# Replacements in a nanobody modelled against a DPANN acylphosphatase

The target is an acylphosphatase from the DPANN group, or possibly one domain of it.

Target sequence: MRRVKVIIYGDVQGKYFRAGIKEKALFLDLNGYVKNNDDGSVTAILEGDDADIEEMIEFCKEGVRGASVDDVEVIEQDFKEEFDDFEIRY

Starting nanobody, numbered sequentially along the chain: QVKLEESGGGLVQAGGSLRLSCAASGSVSLIFSMGWFRQAPGKEREFVADILMITGVTYYADSVKGRFTIYRDNYKNTVYLQMNSLKPEDTAVYYCNAVTFHNFKQYWGQGTQVTVSS

Computed backbone of the complex, before any changes:
Amino acid sequence: MRRVKVIIYGDVQGKYFRAGIKEKALFLDLNGYVKNNDDGSVTAILEGDDADIEEMIEFCKEGVRGASVDDVEVIEQDFKEEFDDFEIRY
Amino acid sequence: QVKLEESGGGLVQAGGSLRLSCAASGSVSLIFSMGWFRQAPGKEREFVADILMITGVTYYADSVKGRFTIYRDNYKNTVYLQMNSLKPEDTAVYYCNAVTFHNFKQYWGQGTQVTVSS
Repeated sequence: MRRVKVIIYGDVQGKYFRAGIKEKALFLDLNGYVKNNDDGSVTAILEGDDADIEEMIEFCKEGVRGASVDDVEVIEQDFKEEFDDFEIRY
Repeated sequence: QVKLEESGGGLVQAGGSLRLSCAASGSVSLIFSMGWFRQAPGKEREFVADILMITGVTYYADSVKGRFTIYRDNYKNTVYLQMNSLKPEDTAVYYCNAVTFHNFKQYWGQGTQVTVSS
């Protein structure tokens, strides 16, 4: 079990992008949340299995329809088992 | 592999309604979204509507918003497009589309003709 903070840069704050991230997180059984940041980037907090987190990171790099991803930053965090679902935060 | 089978097209008078169906088979658990595109003679294929298969979130082209409704039957992996208040401008071949979670690979149905007469 692992925890990462993912920061996604680009044209990524359309309504499709966070919905797509939630869809993939539910598919992978990852917990956490995704939100828009004030600077135009998107943050996702991911808790789960290492292989599933790596697959989510690759999904973020590909970009969901209507988004253009310029860069993805991954920050390792201590696993906390903080979440039991995945949600869009506003 | 995903296979898509469309049905429900036909001829209808302006103001009428049709319901399109698209049944997915094969690796259906890998489907991220299903939806509809359409192509009129001499025009490029255009997006109509789609639905995310786990959460049920829907999206519509502006030209059909309020008239068309996309919905799904979860356990049969079938999506429907209810088309109301049809206009001659809606005349096109309608294609079912599925997008998978892996690399956003796309699958297409054969198309079903919708013809709206005045």

All structures and effects described here came from computation, not from experiment.

## L52F and F104M

We began with the binder's CDR2 residue L52, which lay against target A19 and E23, and CDR3 residue F104, which covered target F59, E62, G63 and V64. The predicted effect was neutral, so the starting design remained the reference. F52 added target Y16 and G20, while M104 kept only target F59; gain and loss may have cancelled.

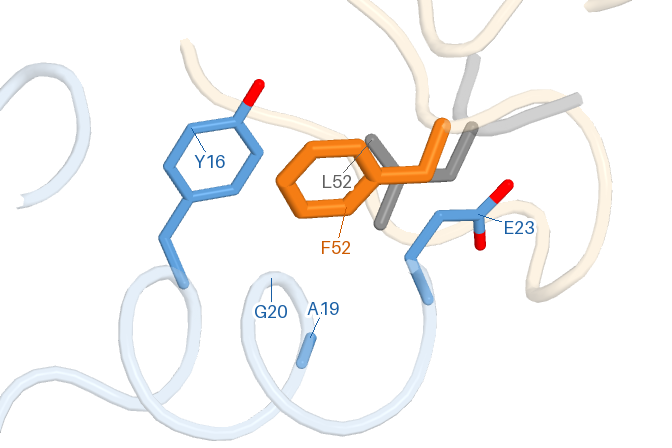
L52F near target Y16, A19, G20 and E23, with the old side chain gray, the new one orange and target residues blue. These views use one predicted model apiece and draw its polar contacts as dashes; a bond that most other predictions lack is treated as absent in the text.

## T55Q and F101L

Binder T55 touched target K22 and hydrogen-bonded to E23 through both side chain and backbone. Binder F101 rested on target E23, K24 and F27. The pair was computed to be strongly unfavorable. No reliable pose emerged, so any blame on losing threonine's short hydroxyl or the aromatic ring is conjecture.

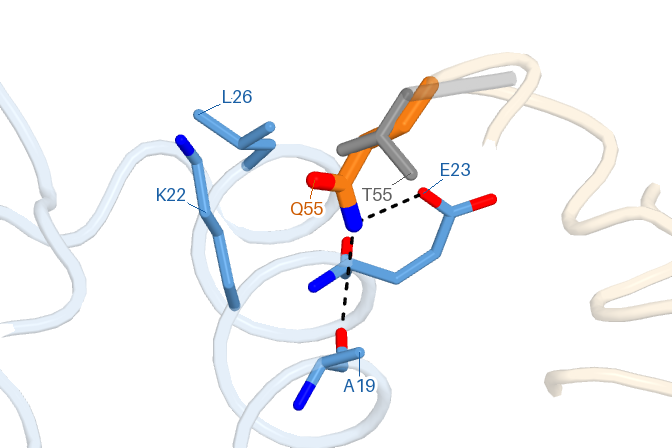
T55Q beside target A19, K22, E23 and L26.

## S33Y, L52N, I54F and Y59L

Besides L52, this variant changed I54, which contacted target E23, L26 and F27; Y59, on target K15 and Y16; and S33, which grazed target R65. By the model, it was far less likely to bind. It could not be placed confidently, leaving the four effects unresolved.

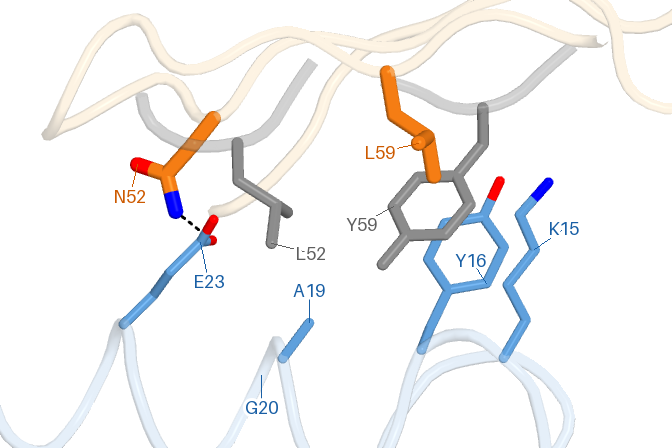
Y59L and L52N with target K15, Y16, A19, G20 and E23.

## Y59F, F101H and F104A

Here three binder aromatics changed: Y59 on target K15 and Y16, F101 on target E23, K24 and F27, and the broadly contacting F104. The predicted effect was positive, and this variant became the reference. Binder F59 and H101 kept their predecessors' contacts, while A104 only brushed target E62. Contacts did not explain the gain, but a large ring at 104 was evidently dispensable.

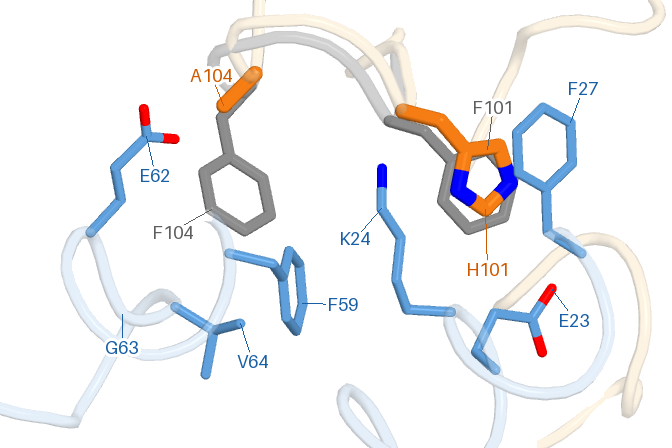
F101H and F104A with target E23, K24, F27, F59, E62, G63 and V64.

## F32E, M53K, I54N and A104N

In CDR1, F32 sat against target G20, E23 and F59. The backbones of binder M53 and I54 bonded to target E23, and A104 contributed little. These replacements were expected to reduce affinity sharply. E32 scarcely reached the target, N54 gained a bond to E23 but lost F27, and binder H101 lost its backbone bond to target K24. Polar groups probably compensated poorly for hydrophobic contact.

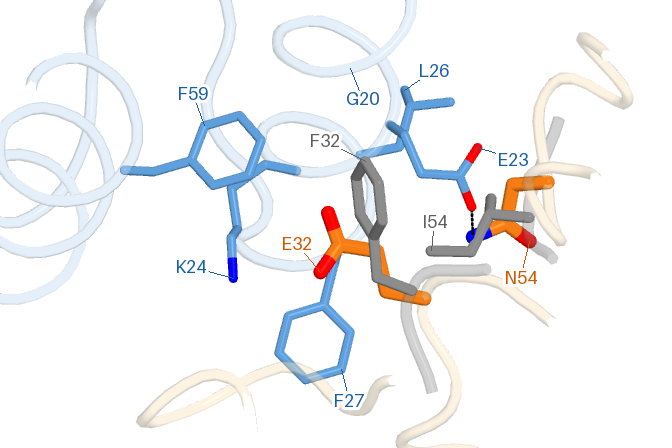
I54N and F32E among target G20, E23, K24, L26, F27 and F59.

## F32E, S33T and I54P

F32 and I54 flanked target E23, whereas S33 had no steady partner. This combination was expected to hurt badly. The pose shifted, and E32 formed a salt bridge with target K24 but approached the like-charged E55. Proline has no amide hydrogen, which plausibly explains the loss of position 54's backbone bond to E23.

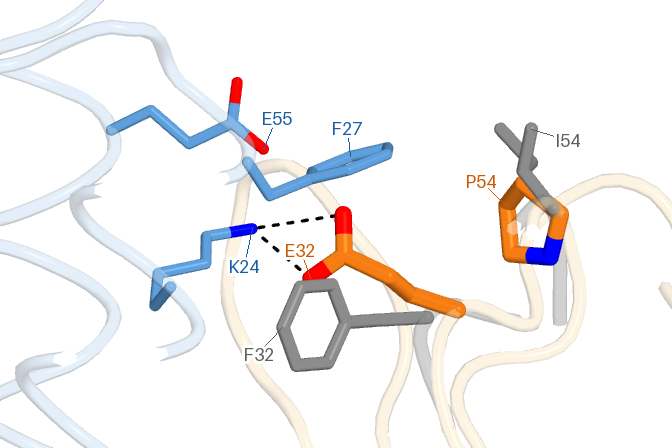
F32E and I54P near target K24, F27 and E55, with the old binder laid onto the new pose.

## F32I, D50L, L52F and N103L

Binder D50 made a hydrogen bond to target Y16 and a salt bridge with R65. It changed along with F32 and L52, both on target E23, and N103, which skimmed target E62. The result was computed to be very unfavorable. L103 reached target F59 and F52 reached G20, but I32 lost G20 and L50 lost both polar links. Removing the acid may have been especially costly.

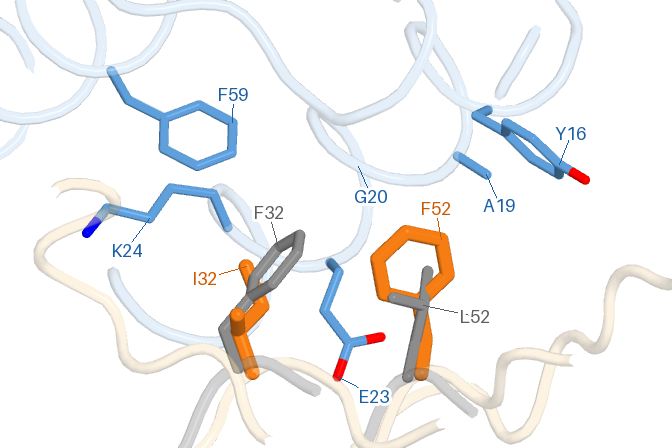
L52F and F32I facing target Y16, A19, G20, E23, K24 and F59.

## D50I and F59H

This variant replaced D50, the partner of target Y16 and R65, and binder F59, which lay on target K15 and Y16. The model made it less likely to bind. H59 kept those neighbors and I50 touched Y16, but the hydrogen bond and salt bridge vanished, again pointing toward the acid.

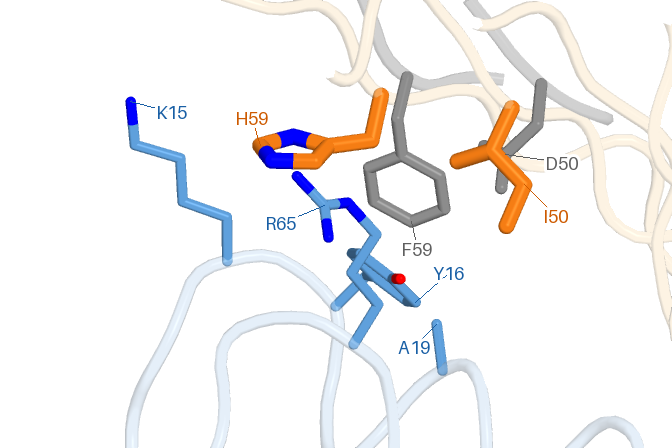
F59H and D50I alongside target K15, Y16, A19 and R65.

## V28T, F59Y, H101F and A104N

Binder F59, on target K15 and Y16, and H101, on target E23, K24 and F27, reverted to their starting residues. V28 had no stable contact, and A104 hardly any. The predicted effect was negative. N104 gained a hydrogen bond to target E62 and F101 kept the same partners, but Y59 lost K15. The reversions may have undone the earlier gain.

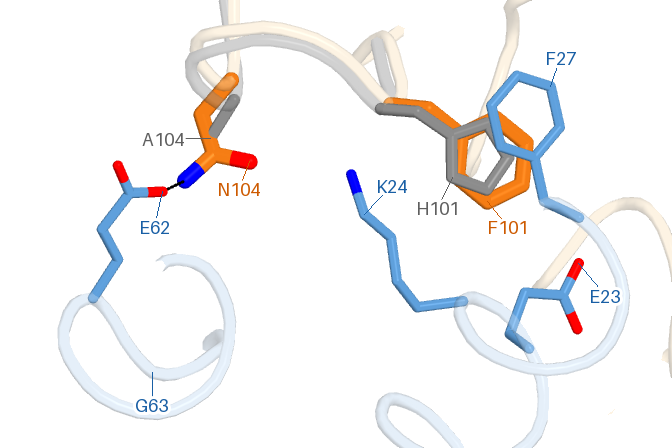
H101F and A104N near target E23, K24, F27, E62 and G63.

## L30Y and A104M

Binder L30 leaned on target F27, and A104 just reached target E62. The replacements were expected to enhance affinity, and both entered the new reference. Y30 stayed on F27, while M104 reached target F59. Larger side chains may have covered these two rings better, although binder H102 lost its contacts with target F27 and E55.

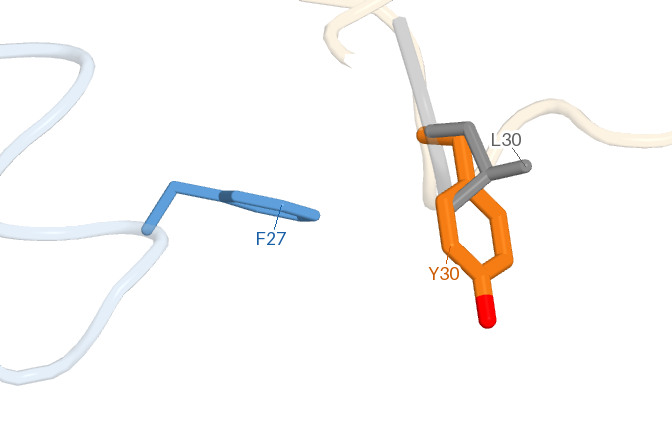
L30Y next to target F27.

## S33H, L52F and F59Y

In this reference, S33 grazed target Y16, L52 touched Y16, A19 and E23, and binder F59 touched target K15, Y16 and A19. Predicted affinity was essentially unchanged, and the reference stood. F52 added target G20, H33 found no steady partner, and Y59 traded K15 and A19 for R65, perhaps an even exchange overall.

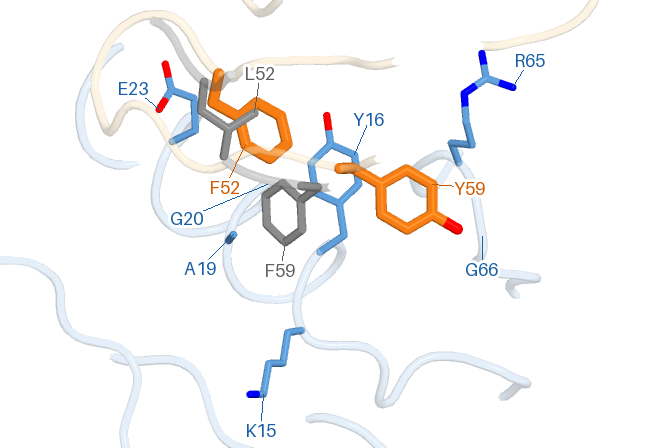
L52F and F59Y with target K15, Y16, A19, G20, E23, R65 and G66.

## L52G and F59N

Binder L52 and F59 both covered target Y16 and A19. Replacing them was computed to be highly unfavorable. The model found no convincing pose, possibly because glycine and asparagine left that patch without hydrophobic cover.

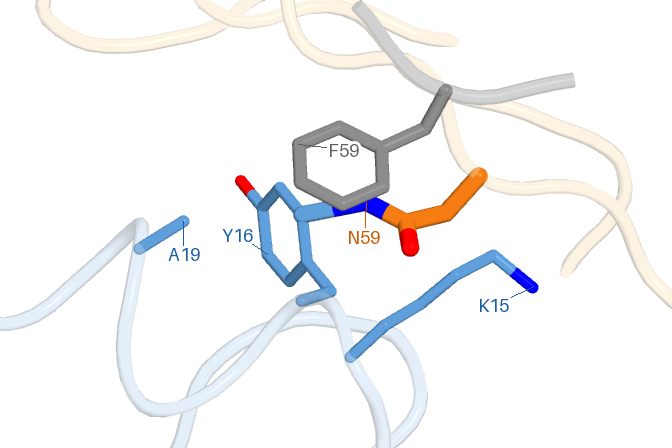
F59N by target K15, Y16 and A19.

## L52N, V57P and F59W

The same two binder residues over target Y16 and A19 changed again, now with V57, which lightly touched A19. The predicted effect was strongly negative. The placement was uncertain, so we could not distinguish a polar residue at 52, a constrained backbone and an oversized ring as causes.

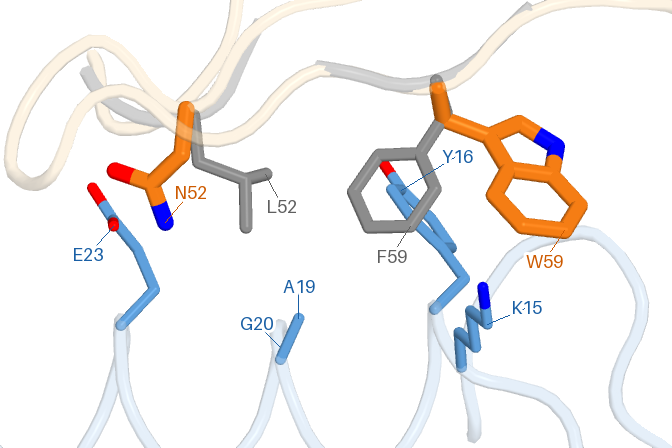
F59W and L52N with target K15, Y16, A19, G20 and E23, shown on the earlier design's pose.

## Y30L, F32S and L52Y

Binder Y30 contacted target F27, F32 contacted target G20, E23 and F59, and L52 spanned target Y16, A19 and E23. The variant was expected to reduce affinity. L30 retained F27, and Y52 added G20 and a hydrogen bond to Y16's backbone. S32, however, barely reached E23, so the missing ring was a likely cost.

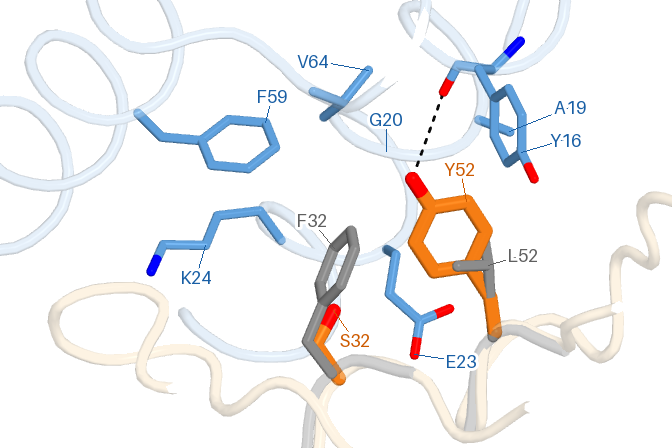
L52Y and F32S amid target Y16, A19, G20, E23, K24, F59 and V64.

## Y30H, S33T, I54L and T55P

Binder I54 and T55 both hydrogen-bonded to target E23, while Y30 met target F27 and S33 brushed Y16. This variant was much less likely to bind, by the model. No dependable pose resulted. Proline at 55 lacks both hydroxyl and amide hydrogen, a plausible but unisolated cause.

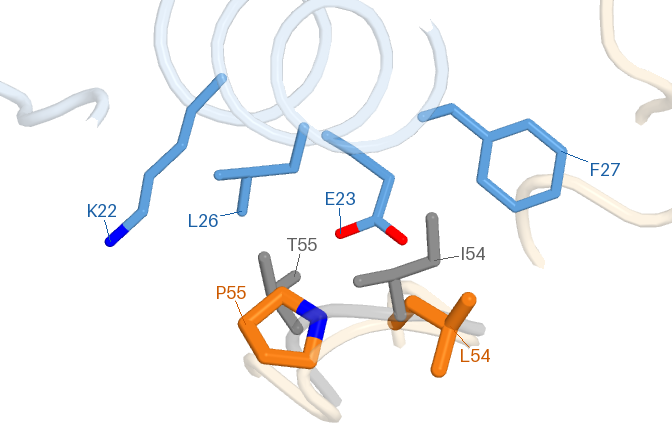
I54L and T55P near target K22, E23, L26 and F27.

## S33L, L52V and N97I

Of these binder residues, only L52 made substantial contact, with target Y16, A19 and E23; S33 grazed Y16, and N97 had no steady partner. The set was expected to hurt severely. With no trustworthy pose, the cause stayed unclear, though valine may have been too short at 52.

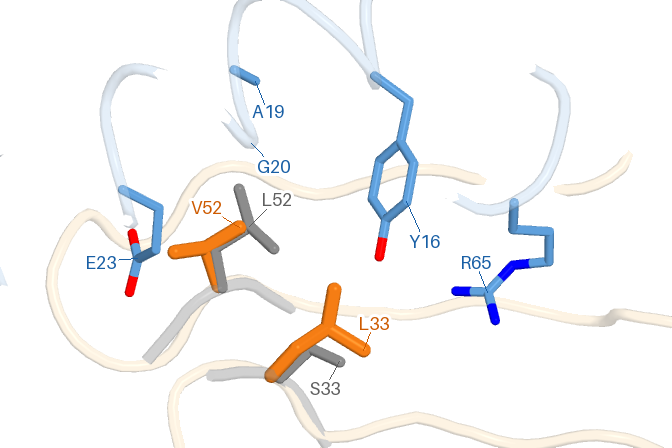
L52V and S33L with target Y16, A19, G20, E23 and R65, shown on the earlier design's pose.

## F32W, S33N, L52F and N103G

Binder F32 and L52 shared target E23, S33 skimmed target Y16, and N103 had no lasting contact. This variant was computed to be favorable and became the reference. W32 added target Y16, K24 and V64 and hydrogen-bonded to G20's backbone. N33 bonded to Y16, F52 added G20, and binder H102 regained target F27 and E55. Tryptophan's broad ring and hydrogen-bond donor probably helped, but no replacement was tested alone.

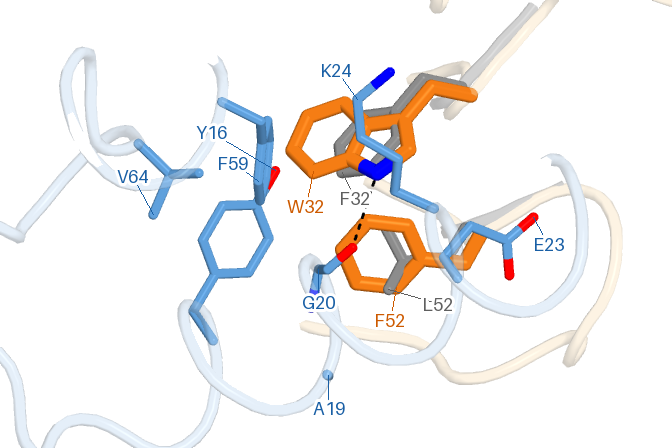
F32W and L52F against target Y16, A19, G20, E23, K24, F59 and V64.

## D50N and I54V

Binder D50 bonded to target Y16 and R65, and I54 contacted target E23, L26 and F27. The predicted effect was negative, so the reference stood. N50 still touched Y16 but lost the hydrogen bond and salt bridge, and V54 no longer reached F27. Both charge and side-chain length seemed to matter.

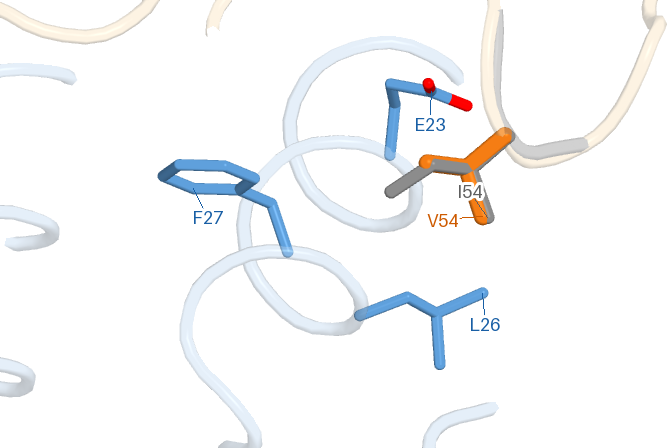
I54V beside target E23, L26 and F27.

## The resulting design and the target's preferences

The best design carried L30Y, F32W, S33N, L52F, Y59F, F101H, N103G and F104M. Its interface was confidently modelled, and it was far more likely to bind than the start, by the model.

Final sequence: QVKLEESGGGLVQAGGSLRLSCAASGSVSYIWNMGWFRQAPGKEREFVADIFMITGVTFYADSVKGRFTIYRDNYKNTVYLQMNSLKPEDTAVYYCNAVTHHGMKQYWGQGTQVTVSS

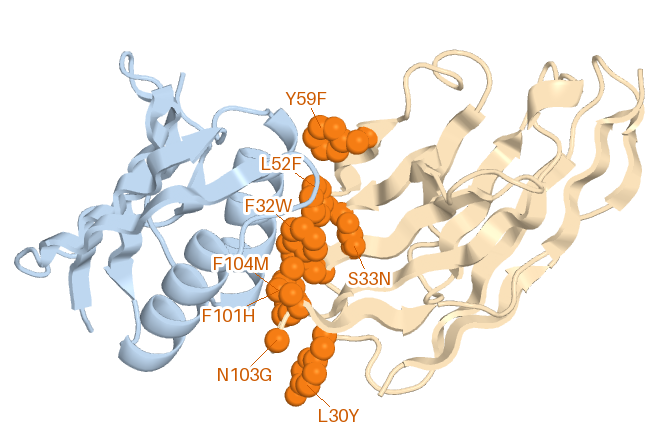
The final complex, with the target pale blue, the binder pale orange and side chains differing from the start as orange spheres.

The predictions favored large hydrophobic side chains over the target's helical face. Tryptophan at binder 32 reached across target G20, which has no side chain, while leucine or phenylalanine at 52 and phenylalanine at 59 covered target Y16 and A19. Binder Y30, I54, H101 and H102 surrounded target F27, and M104 met target F59.

They also favored specific polar partners: binder D50 for target R65 and Y16, N33 for Y16, the backbone of binder 53 to 55 and the T55 hydroxyl for target E23, and the two histidines for target K24 and E55.

The predictions argued against losing the acid at 50, small or acidic residues at 32, small or polar ones at 52, and replacing I54 or T55, particularly with proline. Because replacements always came in groups, each of these preferences remains an inference.